# Design review: a nanobody against a Bacteroidales DUF3876 protein

The target was a DUF3876 domain-containing protein from Bacteroidales, and the sequence used may represent a single domain of it.

Target sequence: MEYETLFPLYWICGEWKSSRKSPPVTVFRDGGTYKIALTYHLDAVVVGTIHQSGGIIWADLLGRVQLAYDREEDRLVLATEEIYVRADDS

Starting nanobody: QVQLQESGGGLVQPGGSLRLSCAASGDISNIINVGWYRQSPGKQRELVATIIRNRGKNHVYSVKGRFTISRENAKNAWYLQMNSLKPEDTGVYYCHADFKDGSDSWGQGTQVTVSS

Predicted complex (target, then binder):
């Protein structure tokens, strides 16, 4: 399974869910940049900006979290280990 | 195509309140997210508040506790309630919608001026 570490950010916009205990993710456009939102238990929301530099894509989520994308399976990968799939009602 | 129109801006004294409205026309079924942004003089446009949708649930996110985003389902409208306004809140406020296909739409903006 090969992941792309550079890709057009509009490819990952939308709602994402994990089959593990990781919080759901929403990626959205923000005035020429992109943001990623993690929705935790009790409506706690963390929002970070997605950056593209140094040949990688990463988000500022209380620390730098690398993003990767599996184009063939349409999967979002956070921190090289958390795999997300699109939410069903997309 | 969805078009967004803001209203409710104006001149207000410090400590006052304003309620901004964003009306959407067209097919809103593909909206991922609606948010309010502002651009102050000499600064870049920044997020103020947004509604995050995931798995059928909506979550309110606001950068400042004085500001609250809400939605009126029957009217295809979103609101920004701004309380305890300060001069640094002066700027142009924009409504923004993000869509499932990766495209987006901006309103034209409404001016908010907080001055005594």
């Amino acid at each position: 399974m090969e992941y792309e570490t550079l890709f057009p950010l509009y490819w990952i916009c939308g709602e994402w869910k994990s089959s593990r205990k990781s919080p759901p993710v929403t990626v959205f456009r923000d005035g020429g940049t992109y943001k990623i939102a993690l929705t935790y238990h009790l409506d706690a929301v963390v929002v970070g900006t997605i950056h593209q530099s140094g040949g990688i894509i990463w988000a500022d989520l209380l620390g730098r979290v690398q993003l990767a994308y599996d184009r063939e399976e349409d999967r979002l990968v956070l921190a090289t280990e958390e795999i997300y799939v699109r939410a069903d009602d997309s | 195509q969805v078009q967004l129109q803001e209203s409710g801006g104006g001149l207000v004294q410090p400590g006052g309140s304003l309620r901004l409205s964003c009306a959407a026309s067209g097919d809103i079924s593909n909206i991922i997210n609606v948010g309010w942004y502002r651009q102050s003089p000499g600064k870049q446009r920044e997020l103020v508040a947004t509604i995050i949708r995931n798995r059928g649930k909506n979550h309110v996110y606001s950068v400042k506790g004085r500001f609250t985003i809400s939605r009126e389902n029957a009217k295809n409208a979103w609101y920004l309630q701004m309380n305890s306004l300060k001069p640094e809140d002066t700027g142009v406020y924009y409504c923004h919608a993000d869509f499932k296909d990766g495209s987006d739409s901006w309103g034209q903006g409404t001016q908010v001026t907080v001055s005594s």

Residues are numbered sequentially along each chain, not by an antibody scheme. The site lay mostly on the target's strands, taking in Glu15, Thr26 through Asp30, Ala37, Thr39, Asp43, Val45 and Val47. Loops added Gly14, Gly31 and Ala87 through Asp89.

Every structure and outcome here was computed, and none was measured in an experiment. Each variant was made from the best nanobody up to that point, called the working design, and compared with it.

## N54L + D104Y

Our model estimated that N54L + D104Y diminished binding. The mutations replaced the binder's polar Asn54 in CDR2 and acidic Asp104 in CDR3 with more hydrophobic residues. Neither the starting nanobody nor the variant could be placed reliably on the target, so contacts could not explain the decline.

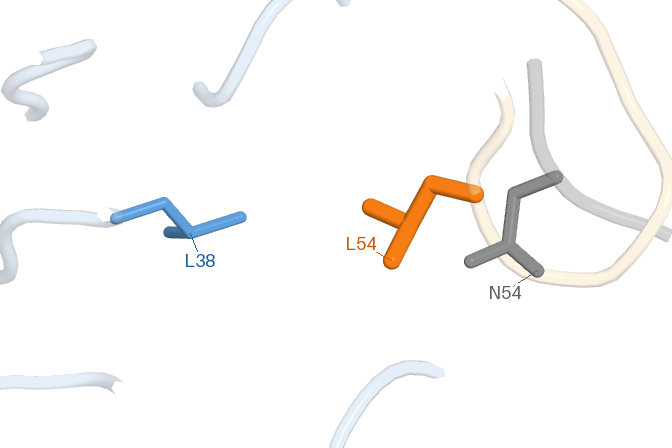
N54L is shown near target Leu38, with the old binder laid onto the new pose, the old side chain in gray, the new one in orange and the target residue in blue. Each close-up shows one of several predicted models, with close polar atoms joined by dashes; the description keeps to bonds found in a majority of the models.

## N54R

The likely effect of N54R was weaker predicted binding. Arginine put a long, positively charged side chain in place of a short amide in CDR2. The target offered many acidic residues, but no dependable binding arrangement emerged.

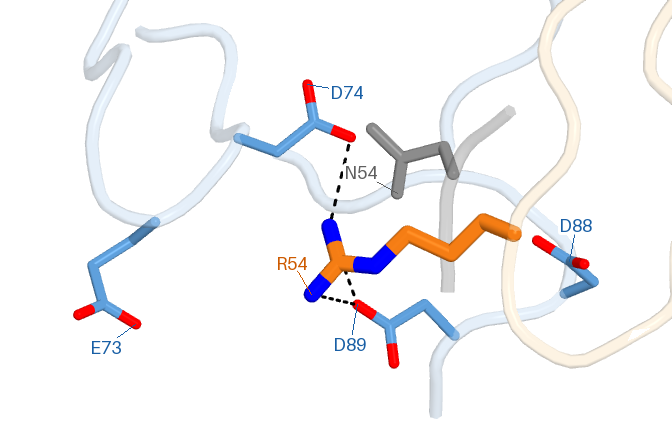
N54R is shown with target Glu73, Asp74, Asp88 and Asp89, the old binder overlaid on the new pose.

## N54F + D98V + D104E

With N54F + D98V + D104E, modelled binding suffered. The variant added an aromatic ring to CDR2, removed one acid from CDR3 and lengthened another. Its position on the target remained uncertain, and no single mutation could be blamed.

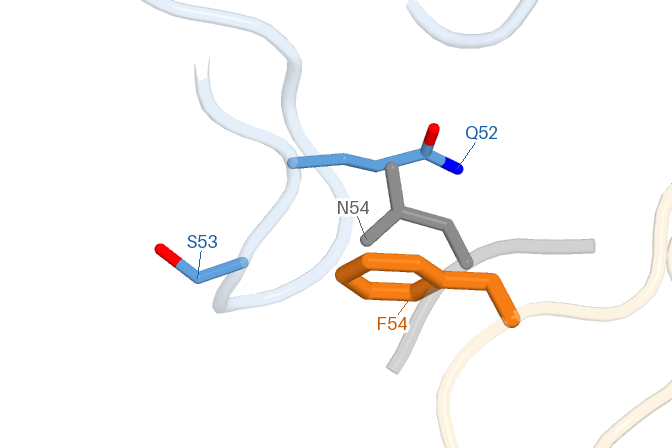
N54F appears with target Gln52 and Ser53, the old binder overlaid on the new pose.

## I52R + R55D

Our model estimated that I52R + R55D weakened binding. Within CDR2, a hydrophobic residue became positive and a positive one became negative. The complex was again too uncertain to suggest a structural reason.

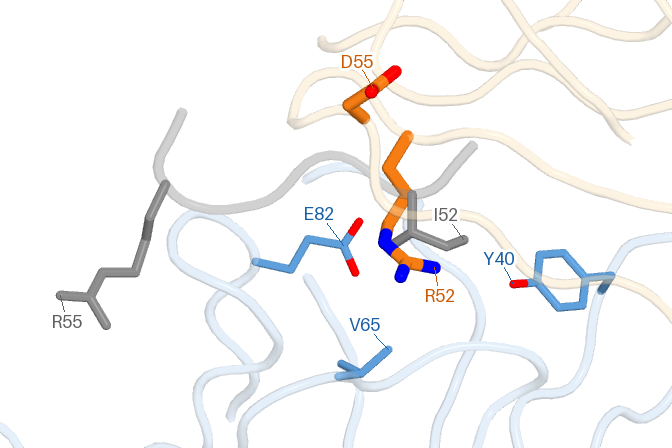
I52R + R55D is shown with target Tyr40, Val65 and Glu82, the old binder overlaid on the new pose.

## H59F + G102R + D104A

The expected effect of H59F + G102R + D104A was weaker binding. CDR2 became more hydrophobic, while CDR3 lost a flexible glycine and shifted toward positive charge. There were no trustworthy contacts to interpret, and the starting nanobody remained the working design.

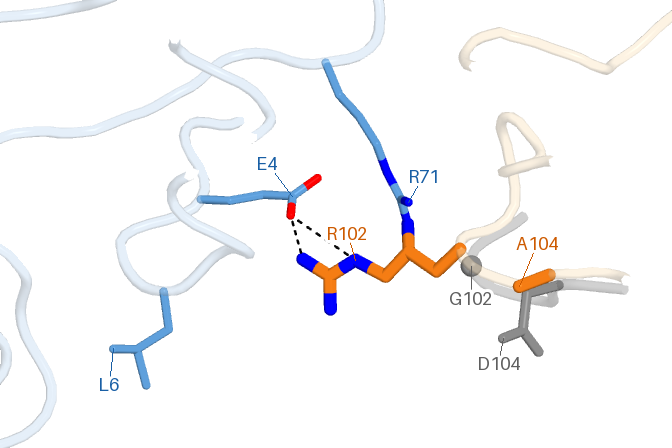
G102R + D104A appears with target Glu4, Leu6 and Arg71, the old binder overlaid on the new pose.

## I32L + R55A

With I32L + R55A, predicted binding improved. The nanobody, previously without a reliable placement, now settled onto the target. Its Leu32 in CDR1 rested against target Gly14, and the backbone of its Ala55 in CDR2 hydrogen-bonded to target Glu15.

Leucine branches farther from the backbone than isoleucine, which may have suited the surface left open by a glycine. Removing the bulky arginine may also have let CDR2 approach more closely. The contributions could not be separated, and both mutations entered the working design.

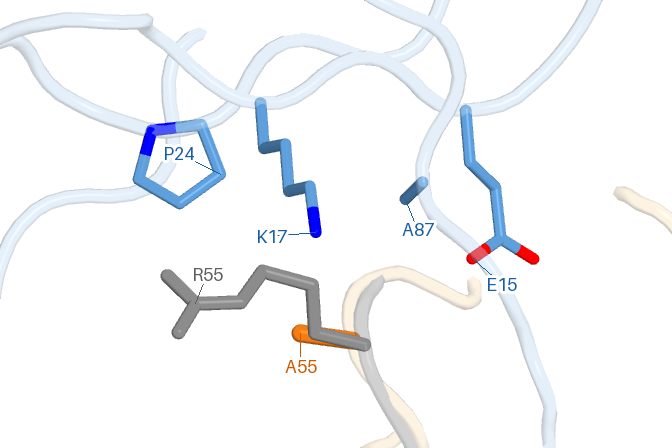
R55A is shown with target Glu15, Lys17, Pro24 and Ala87.

## N54R on the Leu32, Ala55 background

Our model estimated that N54R greatly diminished binding on this background. The binder's Asn54 had hydrogen-bonded to target Thr26 and to the backbone of target Val25. With arginine, the nanobody no longer had a well-defined position. A short amide can pair closely with a target's backbone, and the longer side chain may have found no workable alternative with these particular neighbours. The mutation was dropped.

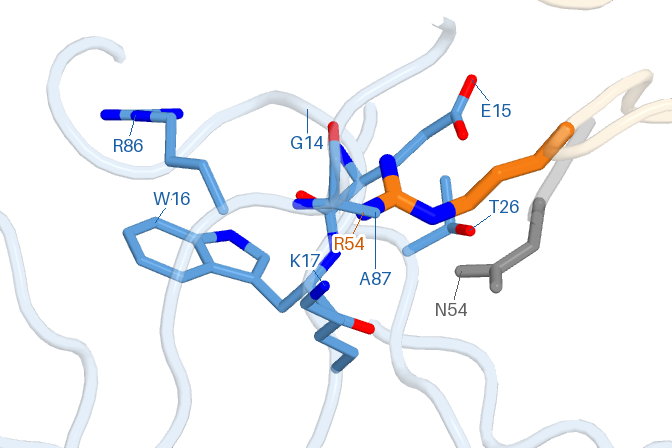
N54R is laid onto the earlier design's pose, with target residues including Glu15, Trp16, Lys17 and Thr26.

## N54S

The likely effect of N54S was that computed binding became neither stronger nor weaker. The binder's Ser54 gave up the asparagine's hydrogen bonds to target Val25 and Thr26 and lay against target Thr39 instead. Nearby, binder Arg53 gained contact with target Glu15, while binder Ala55 lost its backbone bond to that residue.

The gains and losses may have roughly cancelled, suggesting that the asparagine's bonds were replaceable. The working design kept Asn54.

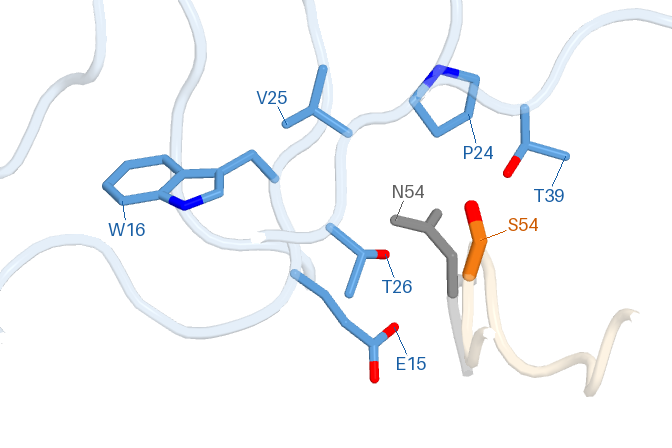
N54S is shown with target residues including Glu15, Val25, Thr26 and Thr39.

## I52L

With I52L, modelled binding suffered. The binder's Ile52 in CDR2 had nestled against target Thr26, Phe28 and Ala37, whereas the leucine variant could not be placed with confidence. These side chains share their size and hydrophobic character, so the difference probably lay in how their branching fitted the loop as it then stood. Ile52 stayed.

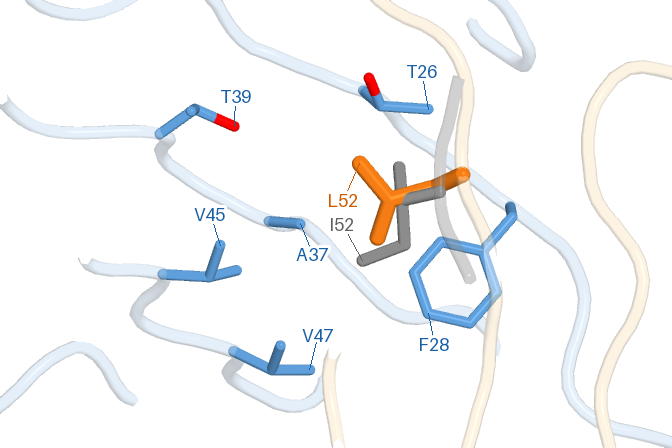
I52L is shown with target Thr26, Phe28, Ala37, Thr39, Val45 and Val47.

## D98N

Our model estimated that D98N boosted binding. The binder's residue 98, in CDR3, hydrogen-bonded to the backbone of target Arg29 both before and after, so the contacts alone did not explain the gain.

Asparagine keeps roughly the shape of aspartate without its charge. It may have been easier to bury against the target's backbone, or less repelled by an acidic site. D98N was carried forward.

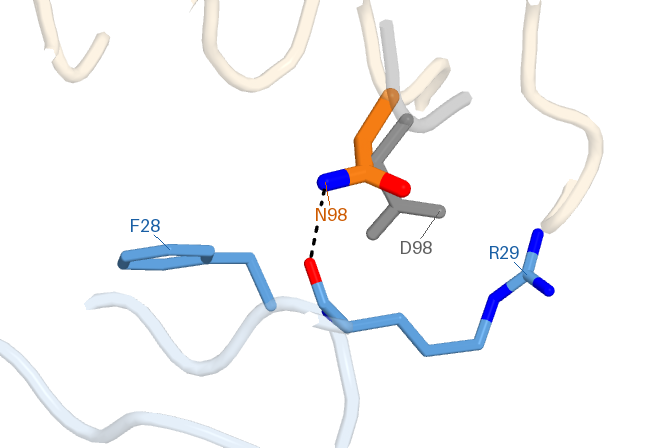
D98N appears beside target Phe28 and Arg29.

## N33G + D104S

The expected effect of N33G + D104S was weaker binding. In CDR1, Asn33 had leaned on target Phe28, and glycine kept no consistent contact. In CDR3, Asp104 had formed a salt bridge with target Arg29, which serine only grazed.

Elsewhere, binder Arg53 gained packing and a salt bridge with target Glu15, and binder Asn54 gained a hydrogen bond to the backbone of target Pro24. Binder Tyr61, however, left target Val45, and binder Lys100 lost its salt bridge to target Glu15. Each mutation removed a plausible support, so either could have caused the decline. Neither was kept.

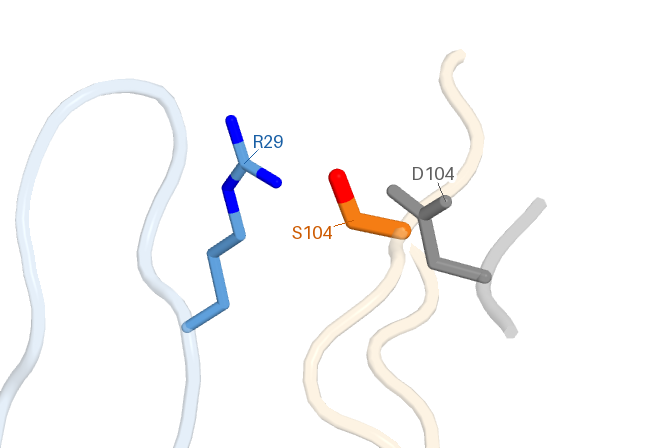
D104S appears beside target Arg29.

## I52D

With I52D, predicted binding suffered badly. The binder's Ile52 had covered target Thr26 and Phe28, and the aspartate variant had no reliable placement. A carboxylate is costly to strip of water, and the target's phenyl ring offered no countercharge. This single mutation suggested that binder position 52 needed a nonpolar side chain, and it was discarded.

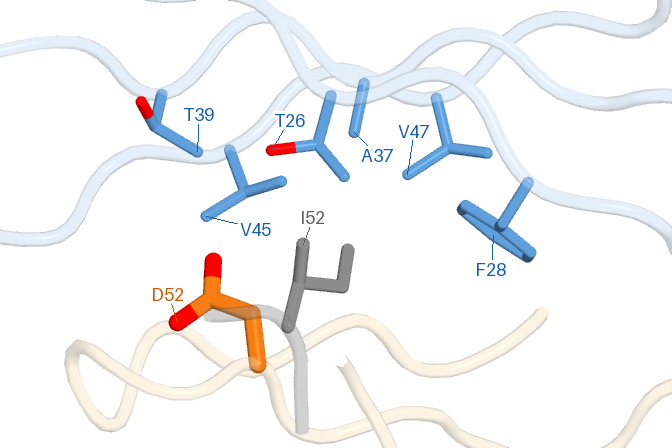
I52D is laid onto the earlier design's pose, with target residues including Thr26, Phe28 and Ala37.

## R53F + S103K

Our model estimated that R53F + S103K reduced binding. The backbone of Arg53 in CDR2 had hydrogen-bonded to target Thr26, whereas phenylalanine only brushed target Glu15 and Thr26. Position 103 in CDR3 made no lasting contact as either serine or lysine.

That made R53F the more plausible cause, perhaps through a shifted loop or the loss of positive charge near an acid, although it was not tested alone. The working design was unchanged.

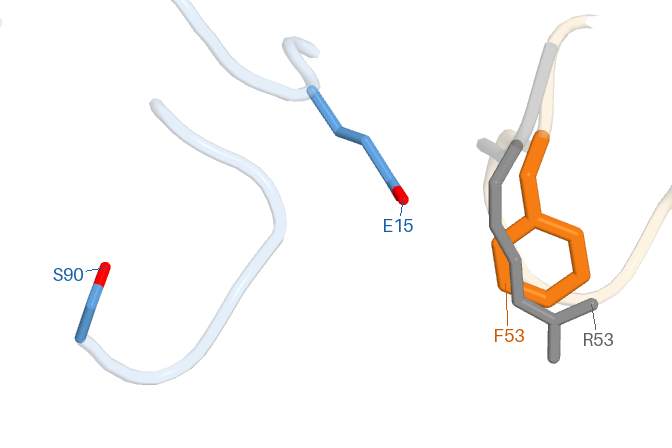
R53F is shown with target Glu15 and Ser90.

## L32Q + I52M

The likely effect of L32Q + I52M was much weaker computed binding. In the working design, binder Leu32 lay against target Gly14, Glu15, Thr26 and Phe28, and binder Ile52 also met target Thr26 and Phe28. The variant lost any dependable arrangement.

Glutamine brought a polar amide into this close packing, and methionine replaced a compact branched residue with a flexible one. Either could have loosened the shared patch, and both were set aside.

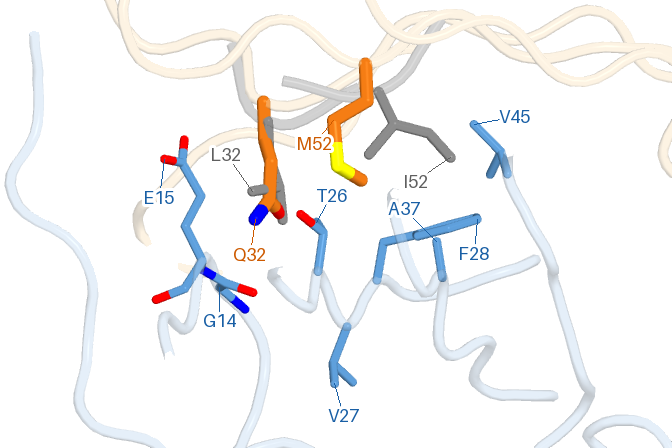
L32Q + I52M is laid onto the earlier design's pose, with target residues including Gly14, Glu15, Thr26 and Phe28.

## N98R + D104E

With N98R + D104E, modelled binding fell sharply. Both CDR3 positions had held target Arg29, with binder Asn98 bonding to its backbone and binder Asp104 pairing with its charge. After the mutations, the nanobody's position was uncertain.

The new arginine may have crowded or repelled target Arg29, while glutamate preserved the negative charge but changed its reach. Their effects could not be told apart, and neither was adopted.

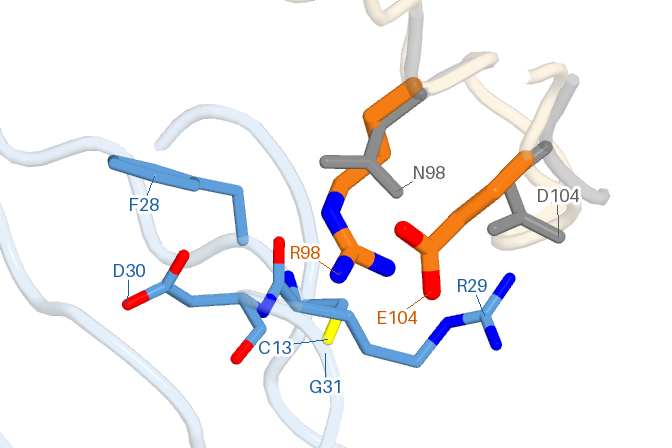
N98R + D104E is laid onto the earlier design's pose, with target residues including Phe28, Arg29 and Asp30.

## I52L + N54R + K100L

Our model estimated that I52L + N54R + K100L boosted binding. Binder Leu52 preserved the isoleucine's packing against target Thr26 and Phe28. Binder Arg54 exchanged the asparagine's hydrogen bonds to target Val25 and Thr26 for packing and a salt bridge with target Glu15. In CDR3, Lys100 had paired with target Glu15 and Asp89, whereas leucine only skimmed that glutamate.

Framework Leu47 gained contact with target Asp30. The backbone bonds from binder Arg53 to target Thr26 and from binder Ala55 to target Glu15 disappeared, as did the contact between binder Tyr61 and target Val45.

I52L and N54R had each been unfavorable alone. One reading is that removing binder Lys100 freed target Glu15 for the new arginine, letting CDR2 settle in a way that also accommodated leucine. The single mutations had been tested before D98N, however, so K100L could not be given sole credit. All three entered the working design.

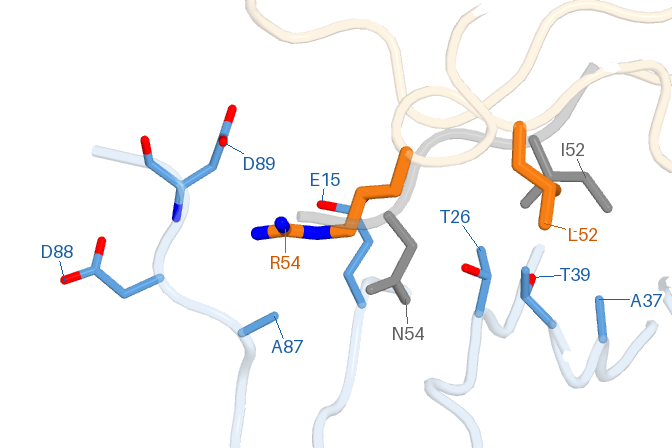
I52L + N54R is shown with target residues including Glu15, Thr26, Ala37 and Asp89.

## L32F

The expected effect of L32F was far weaker binding. The binder's Leu32 had fitted among target Gly14, Glu15, Thr26 and Phe28, and with phenylalanine the complex became poorly defined. Because the residue remained hydrophobic, size or shape was the probable problem: a rigid ring may not have fitted where leucine did. Leu32 was retained.

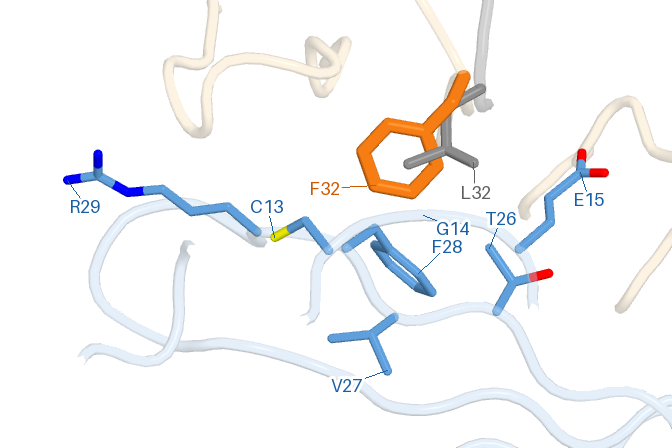
L32F is shown with target residues including Gly14, Glu15, Thr26 and Phe28.

## L32K + A55V + L100K

With L32K + A55V + L100K, predicted binding suffered severely. Binder Leu32 had been seated against target Gly14, Glu15, Thr26 and Phe28, while binder Ala55 and Leu100 had made only glancing contact with target Asp43 and Glu15, respectively. The variant could not be positioned reliably.

A charge at the closely packed binder position 32 was a plausible cause. The restored Lys100 might also have competed with the binder's Arg54, and valine might have strained CDR2. None of these mutations was kept.

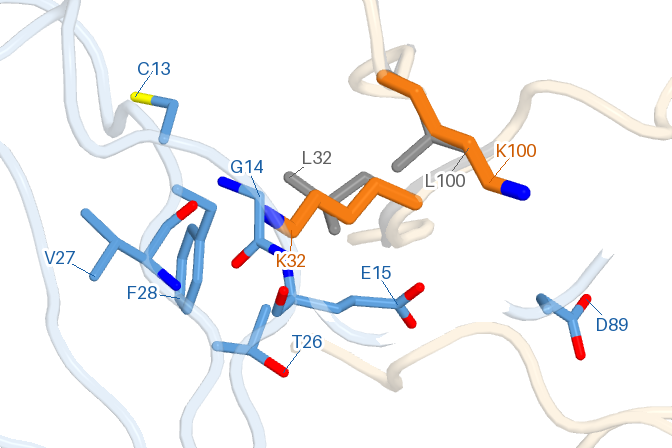
L32K + L100K is laid onto the earlier design's pose, with target residues including Gly14, Glu15, Phe28 and Asp89.

## The resulting design

The best design overall carried I32L + I52L + N54R + R55A + D98N + K100L. It was predicted to bind far better than the starting nanobody, although confidence in its modelled interface was only moderate.

Final sequence: QVQLQESGGGLVQPGGSLRLSCAASGDISNILNVGWYRQSPGKQRELVATILRRAGKNHVYSVKGRFTISRENAKNAWYLQMNSLKPEDTGVYYCHANFLDGSDSWGQGTQVTVSS

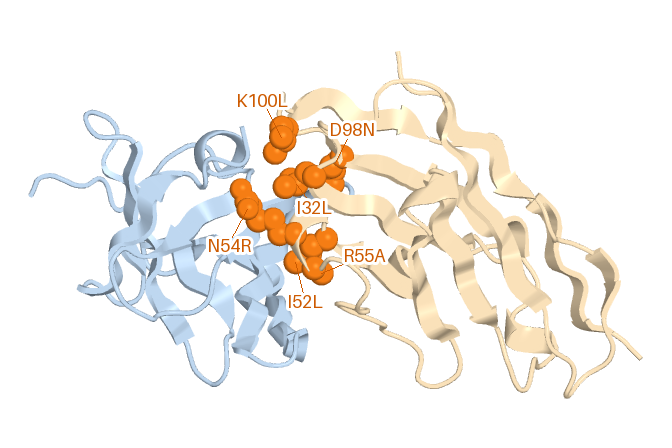
The whole final complex is shown with the target in pale blue, the binder in pale orange and the side chains that differ from the start as orange spheres.

## What the predictions favored

The predictions favored medium-sized aliphatic side chains over target Thr26 and Phe28. Binder position 32 did best as leucine, which also reached target Gly14 and Glu15. Binder position 52 suited isoleucine or, in the final combination, leucine. Binder Asn33 and Thr50 completed the packing around target Phe28.

Complementary polar groups surrounded that patch. In the final model, binder Arg53 and Arg54 formed salt bridges with target Glu15, and the former also reached target Asp89. Target Arg29 was held at its backbone by binder Asn98, where a neutral amide was preferred to an acid, and at its side chain by binder Asp104. Every variant that replaced this aspartate fared worse, though each carried other mutations too. The framework also took part, at positions never varied: binder Tyr37 and Leu47 met target Asp30, with the tyrosine adding a hydrogen bond, and binder Val60 and Tyr61 lay against target Val45 and Val47, respectively.

The predictions argued most directly against phenylalanine at binder position 32 and aspartate at 52. Combined mutations also cast doubt on polar or charged residues at 32, glycine at 33, phenylalanine at 53 and arginine at 98. Arginine at binder position 54 was favored only alongside Leu52, Asn98 and Leu100, so the predictions supported keeping those residues together.